Biochemist: How does a nanobody accommodate a site where arginines, acidic residues and exposed hydrophobic side chains lie close together? The target is a MoaD/ThiS family protein from Chloroflexota.

Its sequence is: MPTLRIPTHLRSHTEEQREVRVSGDTVAKILADFATRYPAVRPHVFDENGELRPFVNLFLNDEDVRFLQGTETHVNEDDRLMLLSTVAGG

The starting nanobody is: QVQLQESGGGLVQAGGSLRLSCAASGSTLSDYITGWYRQAPGKQRELLASILPSGRIQYADSVKDRFTISRDNAKNTVYLQINSLKPEDTAVYYCNSYLIDEDVNAESYWGQGTQVTVSS

Folding the sequences together gives this model.
């Protein structure tokens, strides 16, 4: 199963875990599985339209998915993802 | 405190080239992920390219064959070479740098931007 590293501010919603195992063969499916397992993360990851929030980003094995296929980027069994939320303006 | 200063923009004819610079103080850019963005009037800011501390480079498909990002650690500067310029490349170009810590916390810093205007 792929792993997802969790930023500090979301860990209260993921049982204080720094990293979780998630299911899916695309970034979109990984994020859906993550939000299904830990529903309280949903408003921090997705906006009201179900789109990824502007300052939320993912890396797949040290590659920013914005340069790949975004949420449709393929994910393999041994892949490592990092969920990132950058602070705007400073 | 990290401070970034872009330079190298200007007015250029279509087909021309410019080299944009992002010079940093208050930190060592070789430890940071540094990216170039642009924002045309009325549009959202667009990610163009980034370079990781490891030296790994990624480009947006829209610019992959015309733009080149590089880093000079001795000058603490990241460059964007922009070739075969078109009027649609007209925008303010920004650099952004951020460091991801062990706990996946990230604080990002933006430059003030440098204007690129491409005439036909």
């Amino acid at each position: 199963m792929p792993t997802l590293r969790i930023p500090t501010h979301l860990r209260s919603h993921t049982e204080e875990q720094r990293e979780v195992r998630v299911s899916g063969d695309t970034v979109a499916k990984i994020l859906a599985d993550f939000a299904t397992r830990y529903p309280a993360v949903r408003p921090h990851v997705f906006d009201e339209n179900g789109e990824l929030r502007p300052f939320v980003n993912l890396f797949l094995n040290d590659e920013d998915v914005r340069f790949l296929q975004g949420t449709e980027t393929h994910v393999n069994e041994d892949d490592r993802l990092m969920l990132l939320s950058t602070v705007a303006g400073g | 405190q990290v401070q970034l200063q872009e330079s190298g923009g200007g007015l250029v004819q279509a087909g021309g080239s410019l080299r944009l610079s992002c010079a940093a103080s208050g930190s060592t850019l070789s430890d940071y992920i540094t990216g170039w963005y642009r924002q045309a009037p009325g549009k959202q800011r667009e990610l163009l390219a980034s370079i990781l501390p490891s030296g790994r480079i990624q480009y947006a498909d829209s610019v992959k064959d015309r733009f080149t990002i590089s880093r000079d650690n001795a000058k603490n500067t990241v460059y964007l070479q922009i070739n075969s310029l078109k009027p649609e490349d007209t925008a303010v170009y920004y650099c952004n740098s951020y460091l991801i810590d062990e706990d996946v916390n990230a604080e990002s810093y933006w430059g003030q931007g440098t204007q690129v205007t491409v005439s036909s």

Structural biologist: All the structures and binding effects here come from computation, not measurement. Each mutant is compared with the reference, the best design so far. Numbering is sequential along each chain, not by an antibody scheme.

Biochemist: Does Glu102→Gln + Tyr109→Ser, in CDR3, leave predicted binding increased, decreased or unchanged?

Structural biologist: Decreased. Gln102 keeps the backbone hydrogen bond to target Arg5, while Ser109 loses tyrosine's faint contact with target Gly90. Removing a negative charge near an arginine may hurt, but neither mutation is isolated.

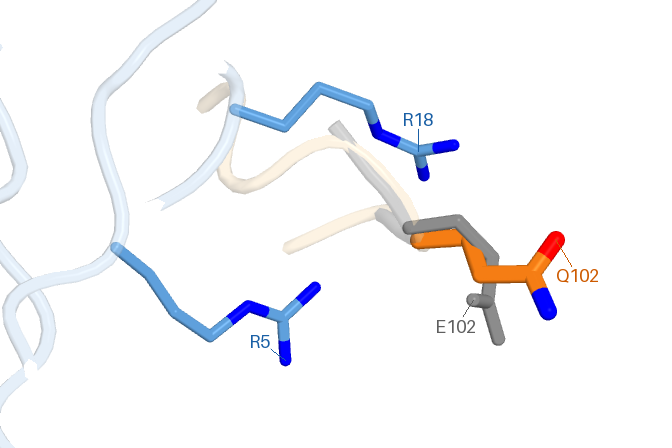
Glu102→Gln near target Arg5 and Arg18, with the old side chain gray, the new one orange and target residues blue. The close-ups each come from a single predicted structure, whose polar contacts are dashed; the description keeps to bonds found in a majority of the models.

Biochemist: True or false: the CDR2 mutant Gln58→His is predicted to bind less tightly than the reference.

Structural biologist: True, far less tightly. Gln58 rests against target Glu63, Asp64 and Phe67 and hydrogen-bonds to the Asp64 backbone. The mutant cannot be placed reliably on the target, so the cause is uncertain.

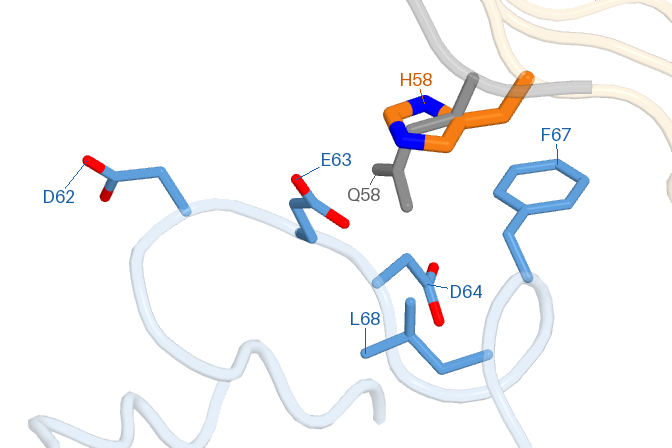
Gln58→His beside target Glu63, Asp64 and Phe67.

Biochemist: Would Asp103→Glu, in CDR3, make modelled binding worse or better?

Structural biologist: Neither, so the reference stays. Both acids form salt bridges with target Arg11 and Arg18 and use their backbone to bond with Thr8 and Arg11. The extra methylene seems tolerable with the charge preserved.

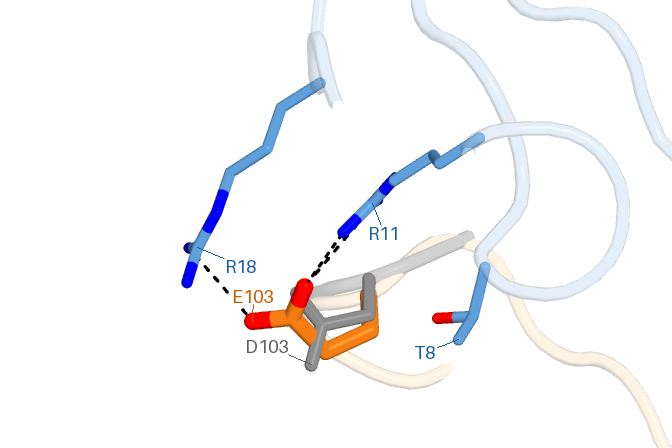
Asp103→Glu with target Thr8, Arg11 and Arg18.

Biochemist: How would you classify predicted binding with Arg56→Tyr + Glu102→Gly, spanning CDR2 and CDR3?

Structural biologist: Greatly decreased. In the reference, Arg56 forms a salt bridge with target Glu63, and the Glu102 backbone bonds to target Arg5. The mutant has no dependable bound structure. Losing the ion pair or loosening CDR3 with glycine could each contribute.

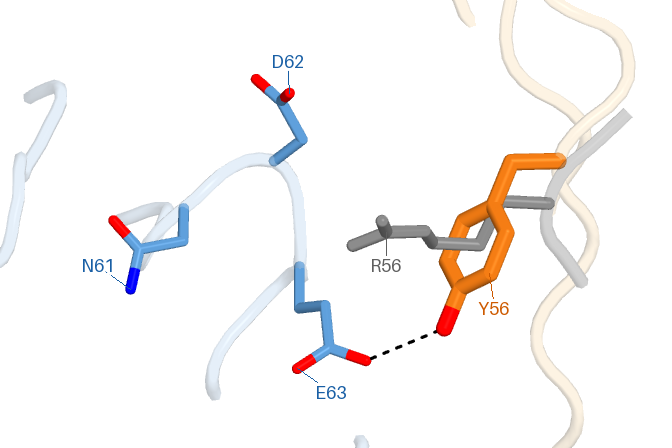
Arg56→Tyr near target Asn61, Asp62 and Glu63.

Biochemist: Is it true that Asp103→His weakens computed binding?

Structural biologist: Yes. Histidine retains the backbone hydrogen bonds to target Thr8 and Arg11 but loses the salt bridges to Arg11 and Arg18. Since glutamate is tolerated, negative charge appears to be what matters.

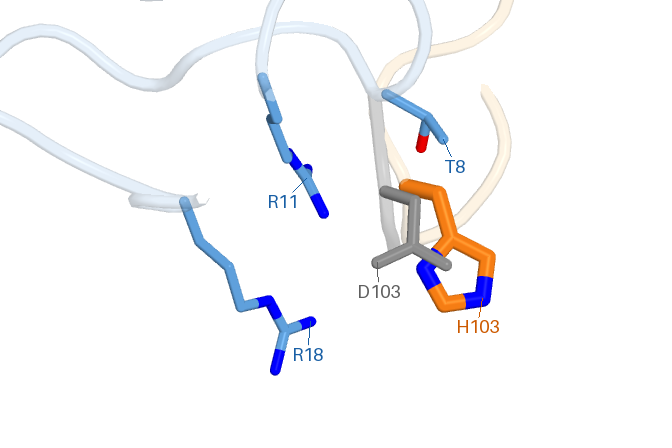
Asp103→His with target Thr8, Arg11 and Arg18.

Biochemist: Would you expect Val104→Gly, in CDR3, to bind worse or better?

Structural biologist: Worse. Valine nestles against target Arg5, Ile6, Pro7, Met82 and Leu84, whereas glycine only grazes Pro7 and Leu84. That probably leaves a largely nonpolar patch uncovered.

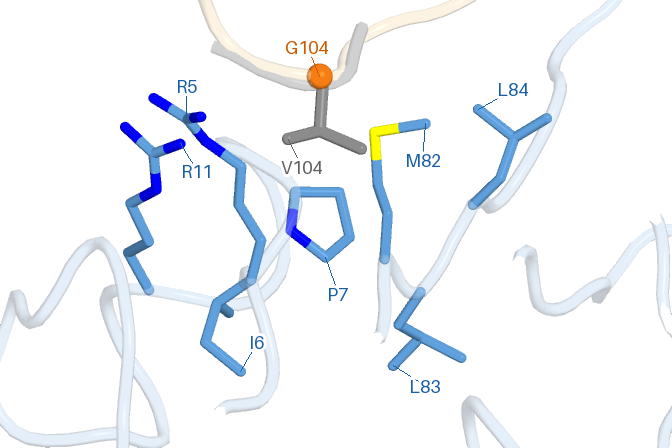
Val104→Gly near target Arg5, Pro7, Met82 and Leu84.

Biochemist: With Val104→Phe, is predicted affinity increased, decreased or unchanged?

Structural biologist: Increased, and this mutant becomes the reference. The ring lies against target Arg5, Ile6 and Met82. Valine's contacts with Pro7 and Leu84 go, but the larger side chain may bury more surface. Binder Asn105 also gains a hydrogen bond to the target's Thr8 backbone.

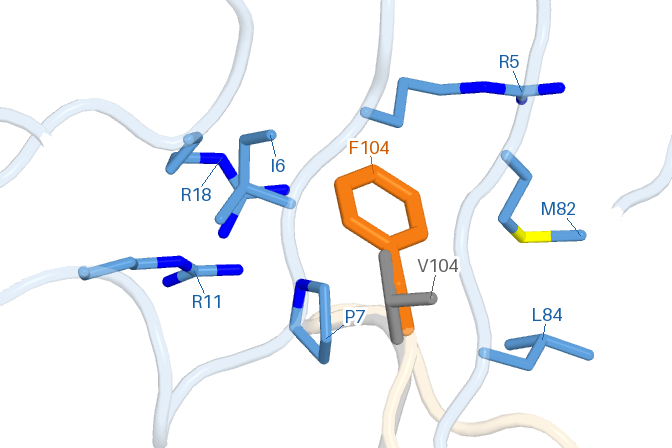
Val104→Phe near target Arg5, Ile6 and Met82.

Biochemist: True or false: Tyr59→Ala + Glu107→Ile, in CDR2 and CDR3, lowers modelled affinity.

Structural biologist: False; it is roughly equal, and neither mutation is kept. Position 59 still just brushes target Phe67, and position 107 still meets target Gly89. Neither original side chain looks essential.

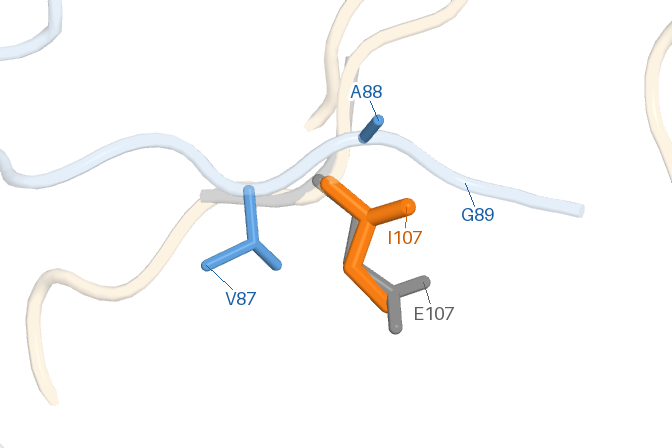
Glu107→Ile beside target Val87, Ala88 and Gly89.

Biochemist: Hypothetically, would Gln58→Arg make binding worse or better?

Structural biologist: Worse, by prediction. Arginine stays against target Phe67 and forms a salt bridge with Glu63, but loses the hydrogen bond to the Asp64 backbone. Binder Arg56 also loses its packing against Glu63. The new ion pair apparently does not repay those losses here.

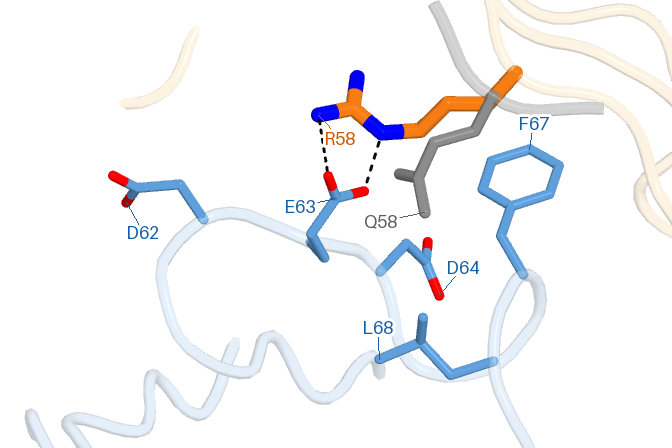
Gln58→Arg beside target Glu63, Asp64 and Phe67.

Biochemist: Classify the computed effect of Asn105→Leu, in CDR3, on binding.

Structural biologist: Decreased. Asparagine hydrogen-bonds to the side chain and backbone of target Thr8. Leucine's side chain cannot, and it merely skims Leu84 and Ser85. Binder Asp103 also loses its salt bridges, suggesting that Asn105 helps position the loop.

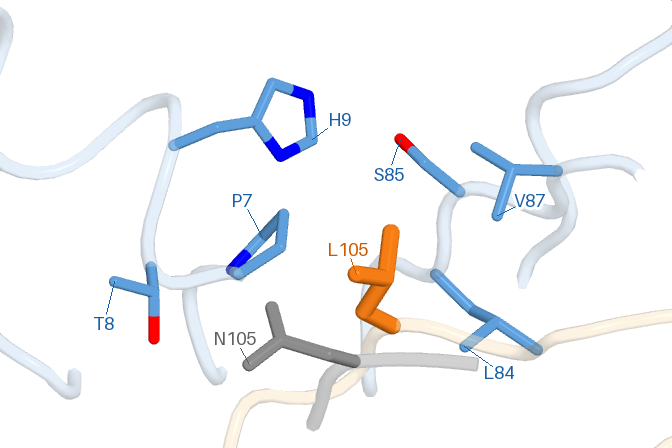
Asn105→Leu near target Thr8, Leu84 and Ser85.

Biochemist: True or false: the framework mutation Ser50→Val weakens predicted binding.

Structural biologist: True. Both serine and valine sit against target Phe67, so the contacts don't explain the difference.

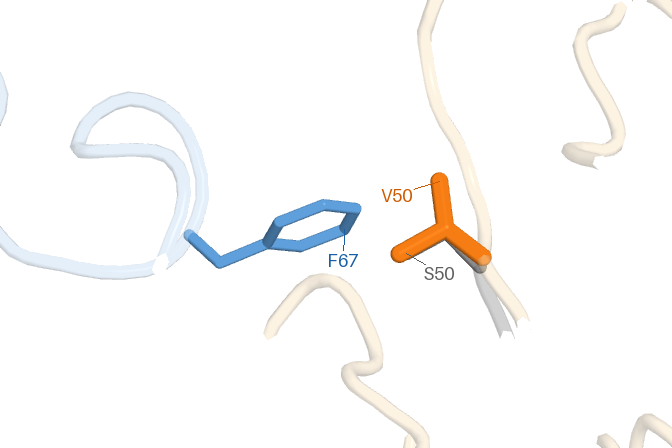
Ser50→Val beside target Phe67.

Biochemist: Would Ala106→Val, in CDR3, be worse or better for modelled binding?

Structural biologist: Better, and it joins Phe104 in the reference. Alanine touches target Thr86, while valine reaches Leu84 and Ser85 too. That broader packing seems to outweigh the loss of backbone hydrogen bonds from binder positions 106 and 108 to the target's tail.

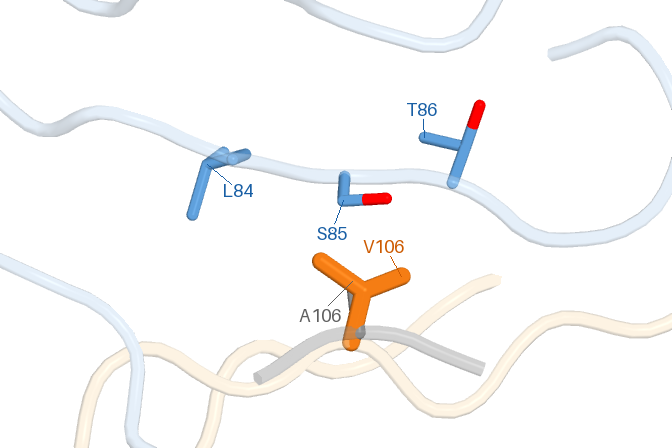
Ala106→Val with target Leu84, Ser85 and Thr86.

Biochemist: Is expected affinity increased, decreased or unchanged by Gln58→Met?

Structural biologist: Essentially unchanged, so glutamine stays. In the current reference, Gln58 simply leans on target Phe67, and methionine does likewise, plausibly because it is similarly long and flexible.

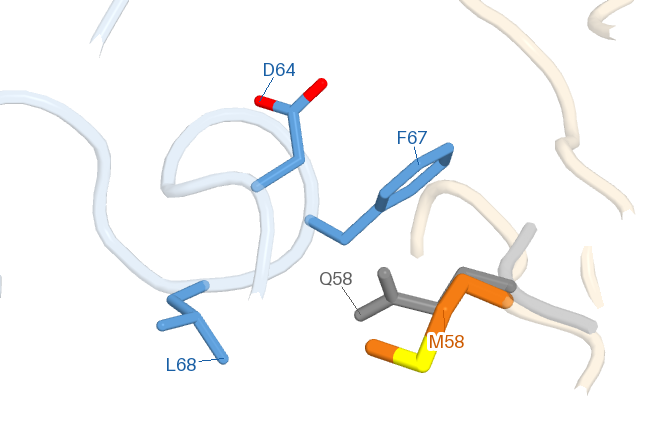
Gln58→Met near target Asp64, Phe67 and Leu68.

Biochemist: True or false: the reversion Phe104→Val binds less tightly in the predictions.

Structural biologist: True. Valine keeps contact with target Arg5, Ile6 and Met82 and regains Pro7, so touching more residues is not enough. The preference for phenylalanine holds with Val106 present, consistent with a benefit from its broad ring.

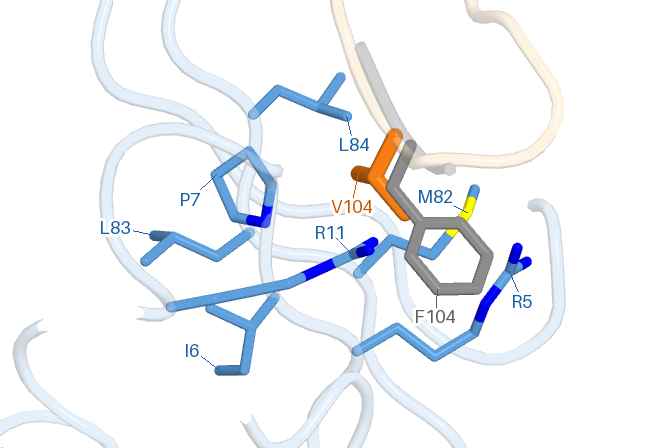
Phe104→Val near target Arg5, Ile6, Pro7 and Met82.

Biochemist: Would Arg56→Tyr + Asp103→Ser make computed binding worse or better?

Structural biologist: Much worse. Tyr56 trades the salt bridge with target Glu63 for a hydrogen bond. Ser103 makes backbone hydrogen bonds but has no charge to pair with target Arg11 and Arg18. Losing ion pairs at both positions is a likely cause, though their shares can't be separated.

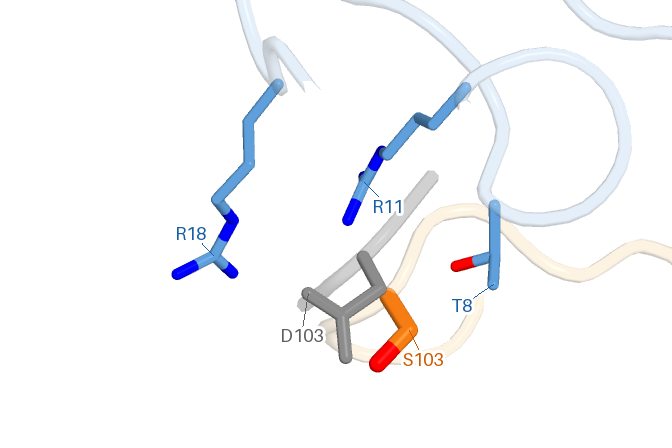
Asp103→Ser with target Thr8, Arg11 and Arg18.

Biochemist: How would you classify predicted binding after Leu99→Gln, in CDR3?

Structural biologist: About unchanged, and the reference stands. Neither residue makes lasting contact with the target, which probably explains why polarity matters little here.

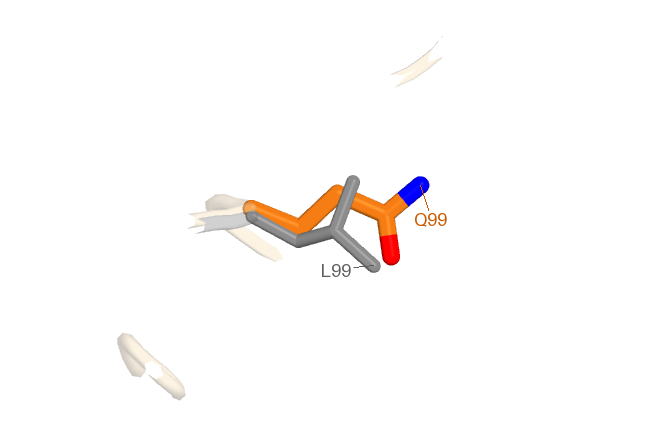
Leu99→Gln, with no target residue near enough to draw.

Biochemist: True or false: Leu52→Phe + Gln58→Arg, both in CDR2, is predicted to bind less tightly.

Structural biologist: False; modelled binding is tighter, and both mutations are kept. Leu52 hardly reaches target Asp62, whereas Phe52 settles against target Phe59. Arg58 keeps the Phe67 contact and adds a salt bridge with Glu63, again at the cost of binder Arg56's packing there. Arg58 alone fares worse in an earlier reference, so the aromatic contact may drive the gain, but no mutant isolates Phe52.

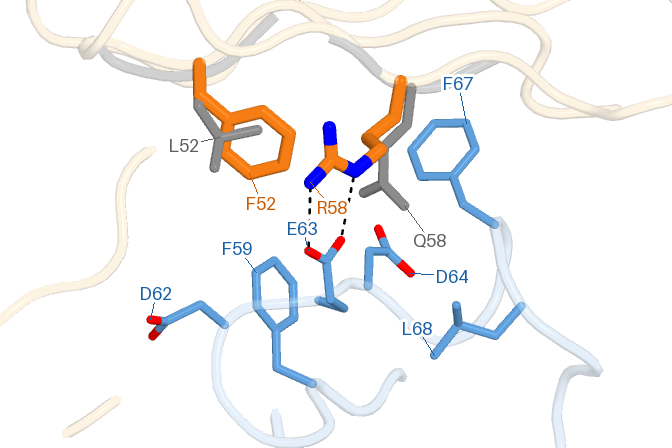
Leu52→Phe + Gln58→Arg near target Phe59, Asp62, Glu63 and Phe67.

Biochemist: Which design comes out best overall?

Structural biologist: The one carrying Leu52→Phe + Gln58→Arg + Val104→Phe + Ala106→Val. It is predicted to bind far better than the starting nanobody, with a confidently modelled interface.

Its sequence is: QVQLQESGGGLVQAGGSLRLSCAASGSTLSDYITGWYRQAPGKQRELLASIFPSGRIRYADSVKDRFTISRDNAKNTVYLQINSLKPEDTAVYYCNSYLIDEDFNVESYWGQGTQVTVSS

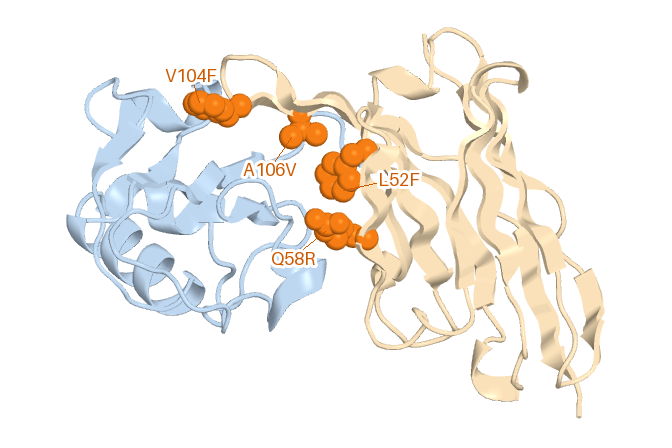
The whole final complex, with the target pale blue, the binder pale orange and side chains that differ from the start as orange spheres.

Biochemist: So what does this target want from a binder?

Structural biologist: The predictions favor hydrophobic packing flanked by matched charges. In CDR3, that means an acid at 103 for target Arg11 and Arg18, phenylalanine at 104 against Arg5, Ile6 and Met82, asparagine at 105 to hydrogen-bond with Thr8, and valine at 106 over Leu84 and Thr86. Binder Ile100, never varied, covers target Phe59, Met82 and Leu84.

In CDR2, they favor keeping Arg56 opposite target Glu63, and introducing Phe52 and Arg58 together, the former against target Phe59 and the latter against Glu63 and Phe67. Binder positions 59, 99 and 107 tolerate the substitutions tried.

They argue against removing the charge at 103, shrinking 104, or placing leucine at 105, valine at 50, or histidine at 58. Arginine at 58 is also disfavored on its own, so a new salt bridge has to be weighed against the contacts it displaces.